Researcher: A phenylalanine on a helix near the N-terminus marks this site on our target, a CheW-like domain-containing protein from Cellvibrionales.

The target is: MSAEIEPFDLLVQLAEHVQALKPELPAQRKIQTSWSGIGFSILGQRMIAPLGEVVEMFPVPSVTRLPGVQDWVLGLANVRGRLMPLFDLEFFFGGQALSVSQTNKKKRRVLVLELGDLYAGLVVNEVYGMQHFPEDASIEPVPTEQQYLAPYSQGIHHQDGIVWMTFSPFSLVRDPRFFNAAAA

The starting minibinder is: MEARKLKETDEMAIFEVTEPSSGGPDRFTAVLNPLALEDPRQIAIFPPGGESGSRPAPGIVLKSRISDDMEPEARALLEEIADRMLEVLAQ

Backbone model:
């Protein structure tokens, strides 16, 4: 059969299949008044990822850089025999120079995502482990100065003098900007 | 389809793959883990380096689903890419 779909277009369709996956976010599947998840930080902002979106966490491993990708694509790691792309979220959200001034590299961790064909690591500044918001916690809108995070967040919560922001890794991987790793 | 080895380490082999298309040859980076060739066969596809065929492409590594419920045409393409890389690694 003559090729109706060129091989590269087919590869793009495979990638778009991952982007078209509509994982049910815990908050959307349940009418819940409490928040639980994995605490971490990016650029000094403490975040909570919903339970079930992060399957594993570990220190940043040795990484092999790839040609032709954006600077926030750190590269590939071989983790126990599986290839995992690593994405530097600090770089992705803050550009480049900010990571040098704000980050203790020894505290950096990889948050592992796995859903269908999706297998990727998000490098974050620090991980704080499991966090819980009280059942009656109120959620405030994402602050104006942080609106760039609004697509991935349902808002913030104040607890013990600390501002926590919800953050969905699955929402991030569906972002066209994140999805397009090609260097300009 | 042609594959040219760019780099090899103990844990991965990196190739430039060139594929003819109606708009001229497309190029992309494919990576094979030579230590995990059987279960599952793993490859990663990355966008071209800004040359001809520089179209947006995901930076997300595709787990090898060659024997999974993937559409037959997509499975066949991934198998062809992996086989070409393996042929180059063999010589």
């Amino acid at each position: 059969m003559s090729a109706e779909i060129e091989p590269f277009d087919l590869l793009v369709q495979l990638a778009e299949h991952v982007q078209a996956l509509k994982p049910e976010l815990p908050a959307q599947r349940k009418i819940q008044t409490s928040w639980s998840g994995i605490g971490f930080s990016i650029l000094g902002q403490r975040m909570i990822a919903p339970l079930g979106e992060v399957v594993e966490m570990f220190p940043v491993p040795s990484v092999t850089r790839l040609p032709g990708v954006q600077d926030w694509v750190l590269g590939l790691a071989n983790v126990r025999g599986r290839l995992m792309p690593l994405f530097d979220l600090e770089f992705f959200f803050g550009g480049q120079a900010l990571s040098v001034s704000q980050t203790n590299k020894k505290k950096r961790r990889v948050l592992v995502l796995e859903l269908g064909d999706l297998y990727a690591g998000l490098v974050v500044n620090e991980v704080y482990g499991m966090q819980h918001f009280p059942e009656d916690a109120s959620i405030e809108p994402v602050p104006t100065e942080q609106q760039y995070l609004a697509p991935y967040s349902q808002g913030i919560h104040h607890q013990d003098g600390i501002v926590w922001m919800t953050f969905s890794p699955f929402s991030l991987v569906r972002d066209p900007r994140f999805f397009n790793a090609a260097a300009a | 389809m042609e594959a040219r080895k760019l780099k090899e380490t103990d844990e991965m082999a990196i190739f430039e793959v060139t594929e003819p298309s109606s708009g001229g040859p497309d190029r992309f980076t494919a990576v094979l883990n030579p230590l995990a060739l059987e279960d599952p066969r793993q490859i990663a596809i990355f966008p071209p380096g800004g040359e001809s065929g520089s179209r947006p492409a995901p930076g997300i590594v595709l787990k090898s689903r060659i024997s999974d419920d993937m559409e037959p045409e997509a499975r066949a393409l991934l198998e062809e890419i992996a086989d070409r890389m393996l042929e180059v690694l063999a010589q």

Modeller: The structures and binding effects may be believable, but all are computed, not measured.

Researcher: The first trial makes S54R/K63S/S67R/E73R in the binder. Strand residue K63 lies against target Y119, near the like-charged R82. Helical E73 grazes target L10, and both loop serines lack steady partners.

Modeller: Computed binding goes up, and the swaps stay. S63 and R73 hydrogen-bond to the target backbone at L83 and I5, R67 forms a salt bridge with target D117, and R54 stays free. Better charge matching may explain the joint gain.

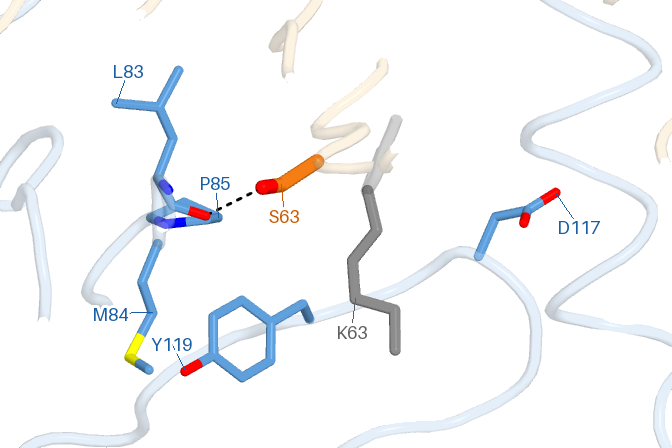
K63S near target L83 and Y119, with the old binder overlaid on the new pose: old side chain gray, new orange, target blue. In every panel, a dashed line is a polar contact in that particular model; the text counts only contacts that most of the models share.

Researcher: And V61I/A74L? Strand residue V61 touches target P85 and F87, and helical A74 touches target L10.

Modeller: The pair is predicted to bind better and is kept. I61 has no steady contact, but L74 reaches target L14 as well as L10, plausibly burying more of that nonpolar helix.

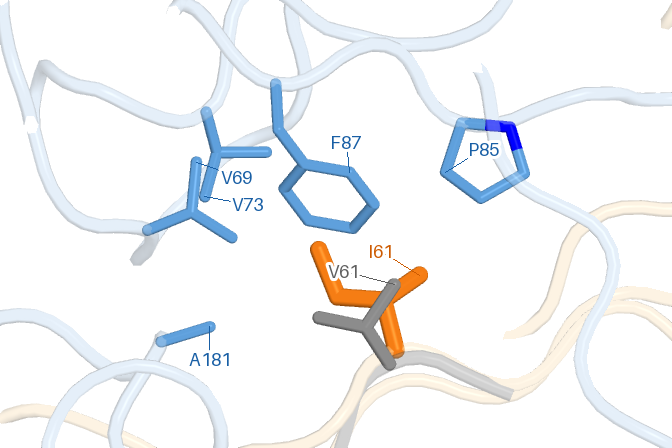
V61I beside target P85 and F87.

Researcher: What about M12T/P58M/S63W/R73N? Strand residue M12 nestles among target T64, L76, A77 and L83. Loop P58 meets target V12 and A15, S63 bonds to target L83, and R73 touches target L10.

Modeller: It falls far behind the best design so far in the prediction. No reliable pose emerges, so contacts cannot identify the cause.

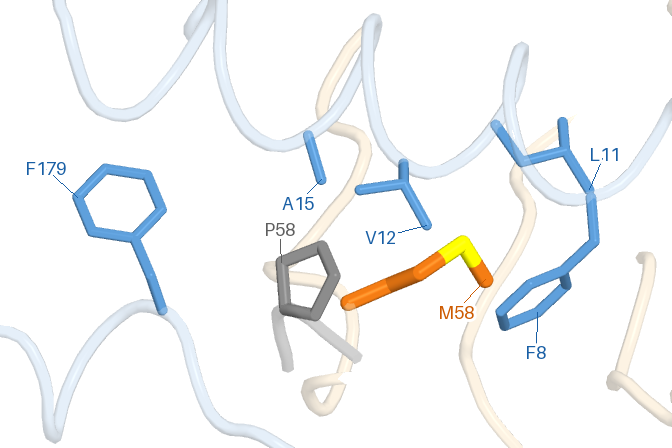
P58M near target V12 and A15.

Researcher: M12Q/E51K/I61L/R67V? M12 sits as before, loop E51 brushes target A184, I61 is unpartnered, and R67 pairs with target D117.

Modeller: Computed binding drops steeply, again without a dependable pose. Both trials remove M12, suggesting its packing matters, though neither isolates it.

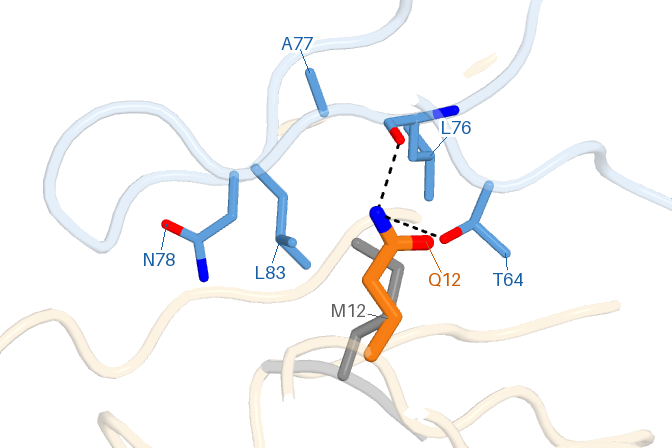
M12Q among target T64, L76 and L83.

Researcher: How does I14Q/G59L fare? Strand residue I14 skims target T64 through P67, and loop G59 bonds backbone to backbone with target F179 and A181.

Modeller: It underperforms in silico. Q14 bonds to the backbone of target R65, while L59 trades its backbone bonds for contact with target F87, possibly a poor exchange.

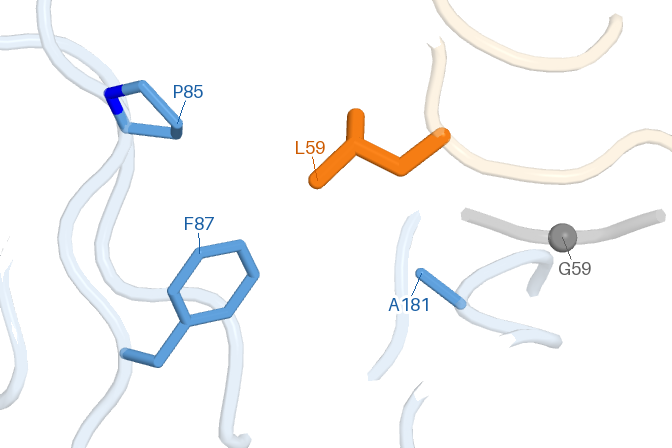
G59L near target F87 and A181, with the old binder overlaid.

Researcher: And P47L, at a loop proline with no steady contact?

Modeller: It comes out ahead in the prediction and carries forward. L47 settles against target F8, L11 and V12, probably covering a hydrophobic patch that proline cannot reach.

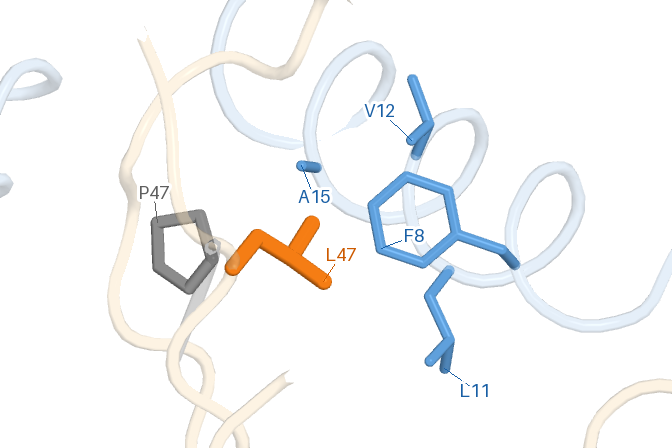
P47L beside target F8, L11 and V12.

Researcher: K7S/D26V/A44F/I45Y changes strand residues. K7 touches target T64, D26 meets target F8 near the like-charged E6, A44 touches target L83, and I45 grazes target L11.

Modeller: It is predicted to bind far worse. S7 loses its contact, V26 and F44 retain their packing partners, and Y45 reaches target L11 and L14. The aromatics may crowd the interface, but the contacts give no clear explanation.

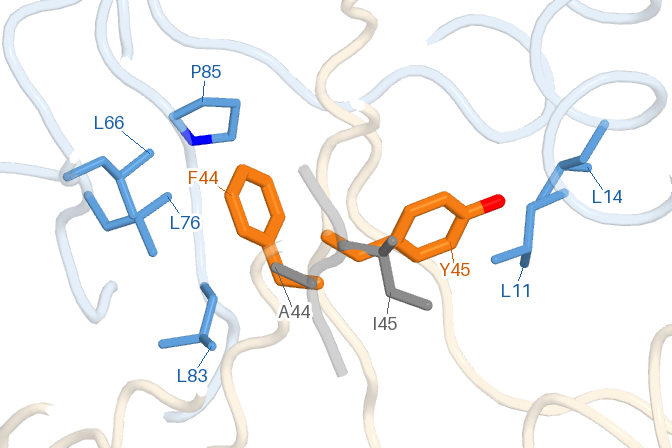
A44F/I45Y near target L11, L14 and L83.

Researcher: What of E11S/I43V/I61M/S63Y? Loop E11 bonds through its backbone to target N78. Strand residue I43 brushes target L83, whose backbone bonds to binder S63. I61 now touches target L66, P85 and A181.

Modeller: Computed binding goes down sharply. S11 keeps its bond, V43 is free, and M61 meets target L83 and P85. Y63 gives up its hydrogen bond and rests on target L14, which may contribute.

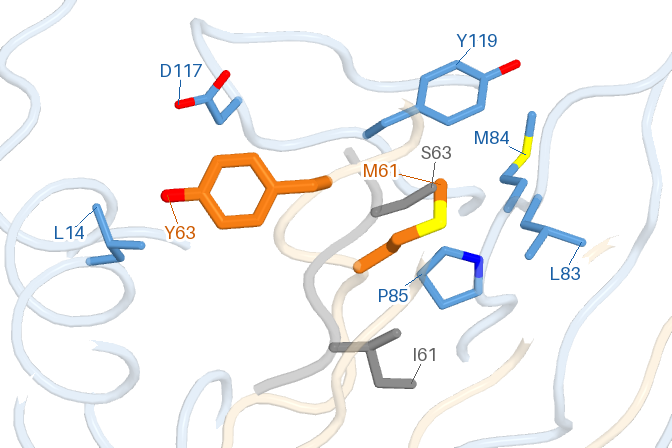
I61M/S63Y near target L14, L83 and P85, with the old binder overlaid.

Researcher: F46Q/L77V? Strand residue F46 covers target G68, V69, A181 and A182, and helical L77 covers target P7, L10 and L11.

Modeller: The prediction is about level, so neither is adopted here. Q46 bonds to the backbone of target G68, perhaps offsetting lost packing, and V77 still reaches target P7 and L11.

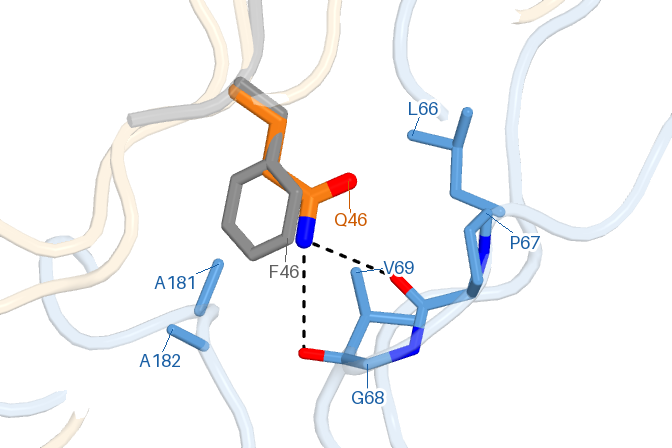
F46Q beside target G68 and V69.

Researcher: And R27V/R65N, both on strands? R27 grazes target F8, and R65 sits near target R82.

Modeller: Computed binding hardly moves, and the arginines stay. V27 and N65 only brush those same partners, so the repulsion from target R82 seems to cost little.

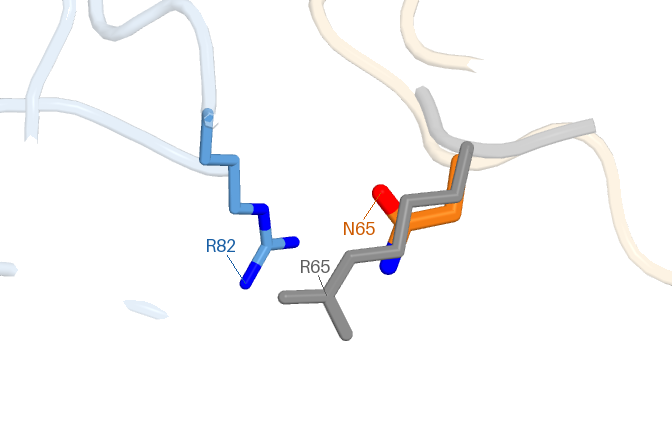
R65N beside target R82.

Researcher: How about F46W/I60V? F46 sits as before, and loop I60 touches target A15, V18 and F179.

Modeller: It roughly ties in silico and is set aside. W46 bonds to the backbone of target P67 and keeps most of the packing, while V60 loses target V18. Both positions appear tolerant.

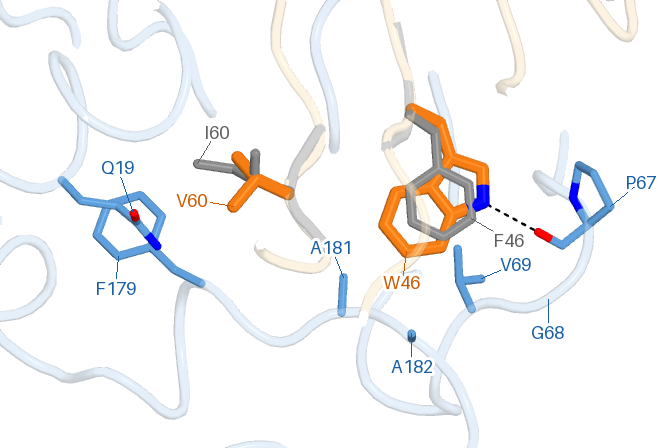
F46W/I60V near target P67, V69 and F179.

Researcher: S22R/A44V/I60A/L77V? Loop S22 hydrogen-bonds to target E6, A44 touches target L83, and I60 and L77 sit as described.

Modeller: This outperforms the best design so far in silico and replaces it. R22 adds a salt bridge to target E6, and V44 reaches target L76 as well as L83. A60 keeps only target F179, and V77 keeps target P7 and L11. The extra packing at V44 may help, though no swap is isolated.

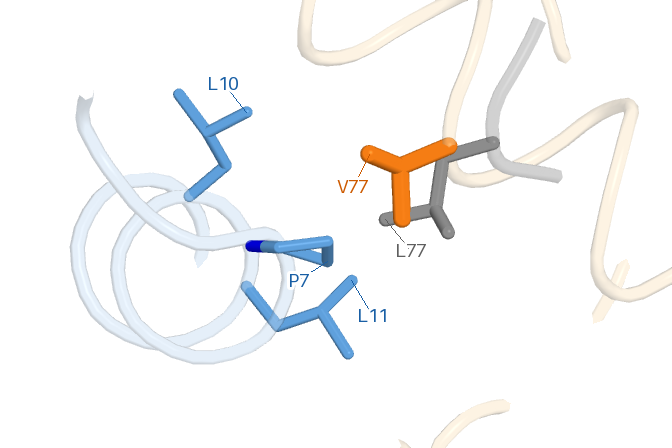
L77V beside target P7, L10 and L11.

Researcher: What does G59R do? The glycine's backbone now bonds to target A181 and A182.

Modeller: Predicted binding is far worse. R59 loses both bonds and merely brushes target F179. The leucine trial also loses backbone pairing, so this close approach probably needs glycine's small size or flexibility.

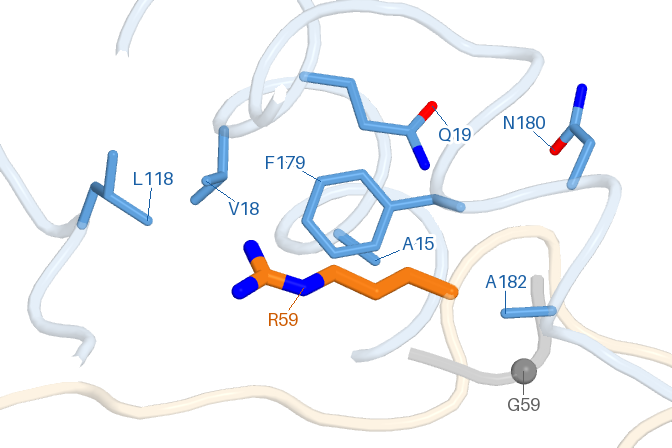
G59R near target F179 and A182.

Researcher: And N33F/P48W/L62M/S64Y? In loops, N33 bonds to the backbone of target G81 and touches L83, while P48 meets target F8. On a strand, L62 covers target L14 and A15, and S64 bonds to target D117.

Modeller: It comes out far behind in the prediction. F33 lies against target N78, G81 and L83, W48 moves to target A182, M62 keeps only target A15, and Y64 scarcely makes contact. Losing the hydrogen bonds at binder positions 33 and 64 is one plausible cause.

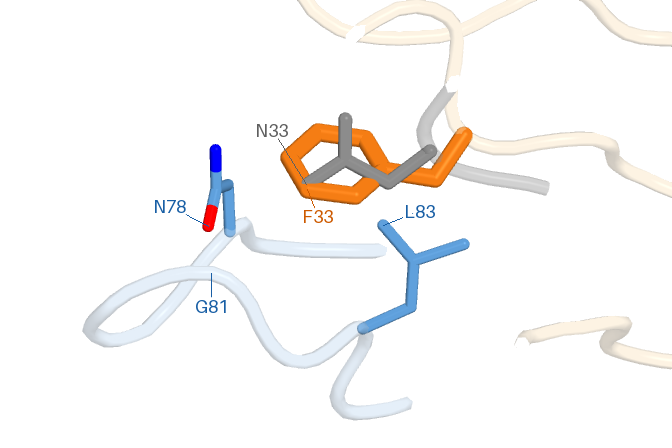
N33F beside target N78, G81 and L83.

Researcher: R22E reverses the charge paired with target E6. What happens?

Modeller: Computed binding is essentially unchanged, and R22 stays. E22 keeps the backbone hydrogen bond despite facing a like charge, so the salt bridge probably adds little.

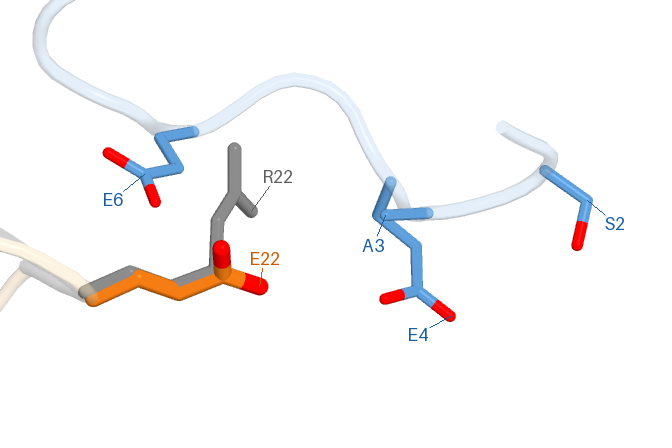
R22E beside target E6.

Researcher: V31A/N33D? Strand residue V31 touches target L76 and L83, and N33 bonds to target G81.

Modeller: The pair is predicted to bind better and is kept. A31 only grazes those leucines, and D33 hydrogen-bonds to target N78 instead. Either the new bond or reduced crowding could be responsible.

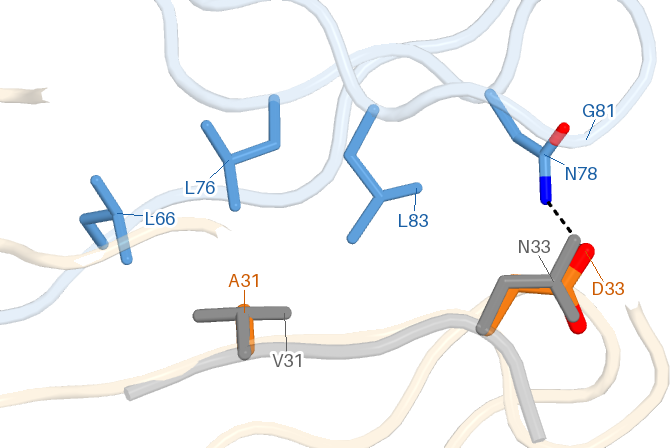
V31A/N33D near target L76, N78 and L83.

Researcher: And A31Y/S64L? A31 skims those target leucines, and S64 bonds to target D117.

Modeller: It underperforms heavily in silico. Y31 presses on target L66 and L76, and L64 meets target L14 and D117 without a hydrogen bond. Covering an acid with leucine may be costly, as may tyrosine's bulk.

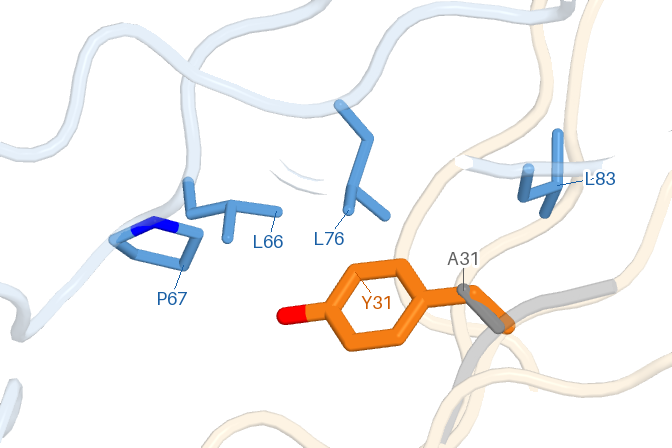
A31Y beside target L66 and L76.

Researcher: Which design is best overall?

Modeller: The one from the V31A/N33D trial, predicted to bind far better than the start. It carries S22R/V31A/N33D/A44V/P47L/S54R/I60A/V61I/K63S/S67R/E73R/A74L/L77V.

Its sequence is: MEARKLKETDEMAIFEVTEPSRGGPDRFTAALDPLALEDPRQIVIFLPGGESGRRPAPGAILSSRIRDDMEPRLRAVLEEIADRMLEVLAQ

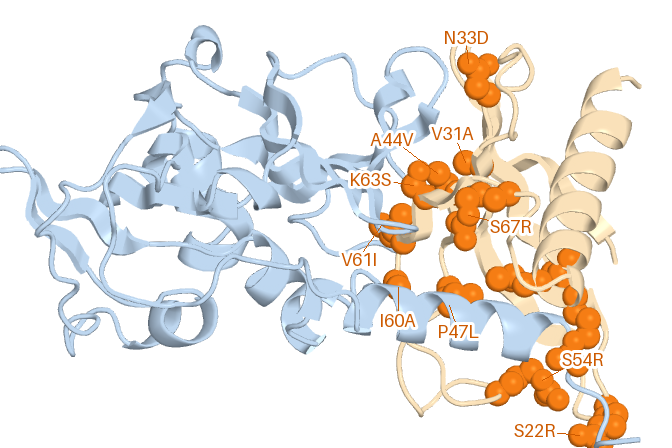
The final complex, target pale blue and binder pale orange, with side chains changed from the start as orange spheres.

Researcher: What does this target want from a binder?

Modeller: The predictions favor aliphatic side chains along the target helix from F8 to L14. Binder L47 has the clearest support, with L74 alongside. Binder M12 and V44 cover a second nonpolar patch around target L76 and L83.

They also favor glycine at binder position 59 for backbone pairing and, on evidence from combined swaps, small hydrogen-bonding residues at 33, 63 and 64, with R67 facing target D117. Charge at binder position 22 matters little, and 46 seems tolerant. Avoid enlarging G59, and be wary of polar replacements for M12 or aromatics at binder positions 31, 33, 44, 63 and 64, which appear only in combinations predicted to bind far worse.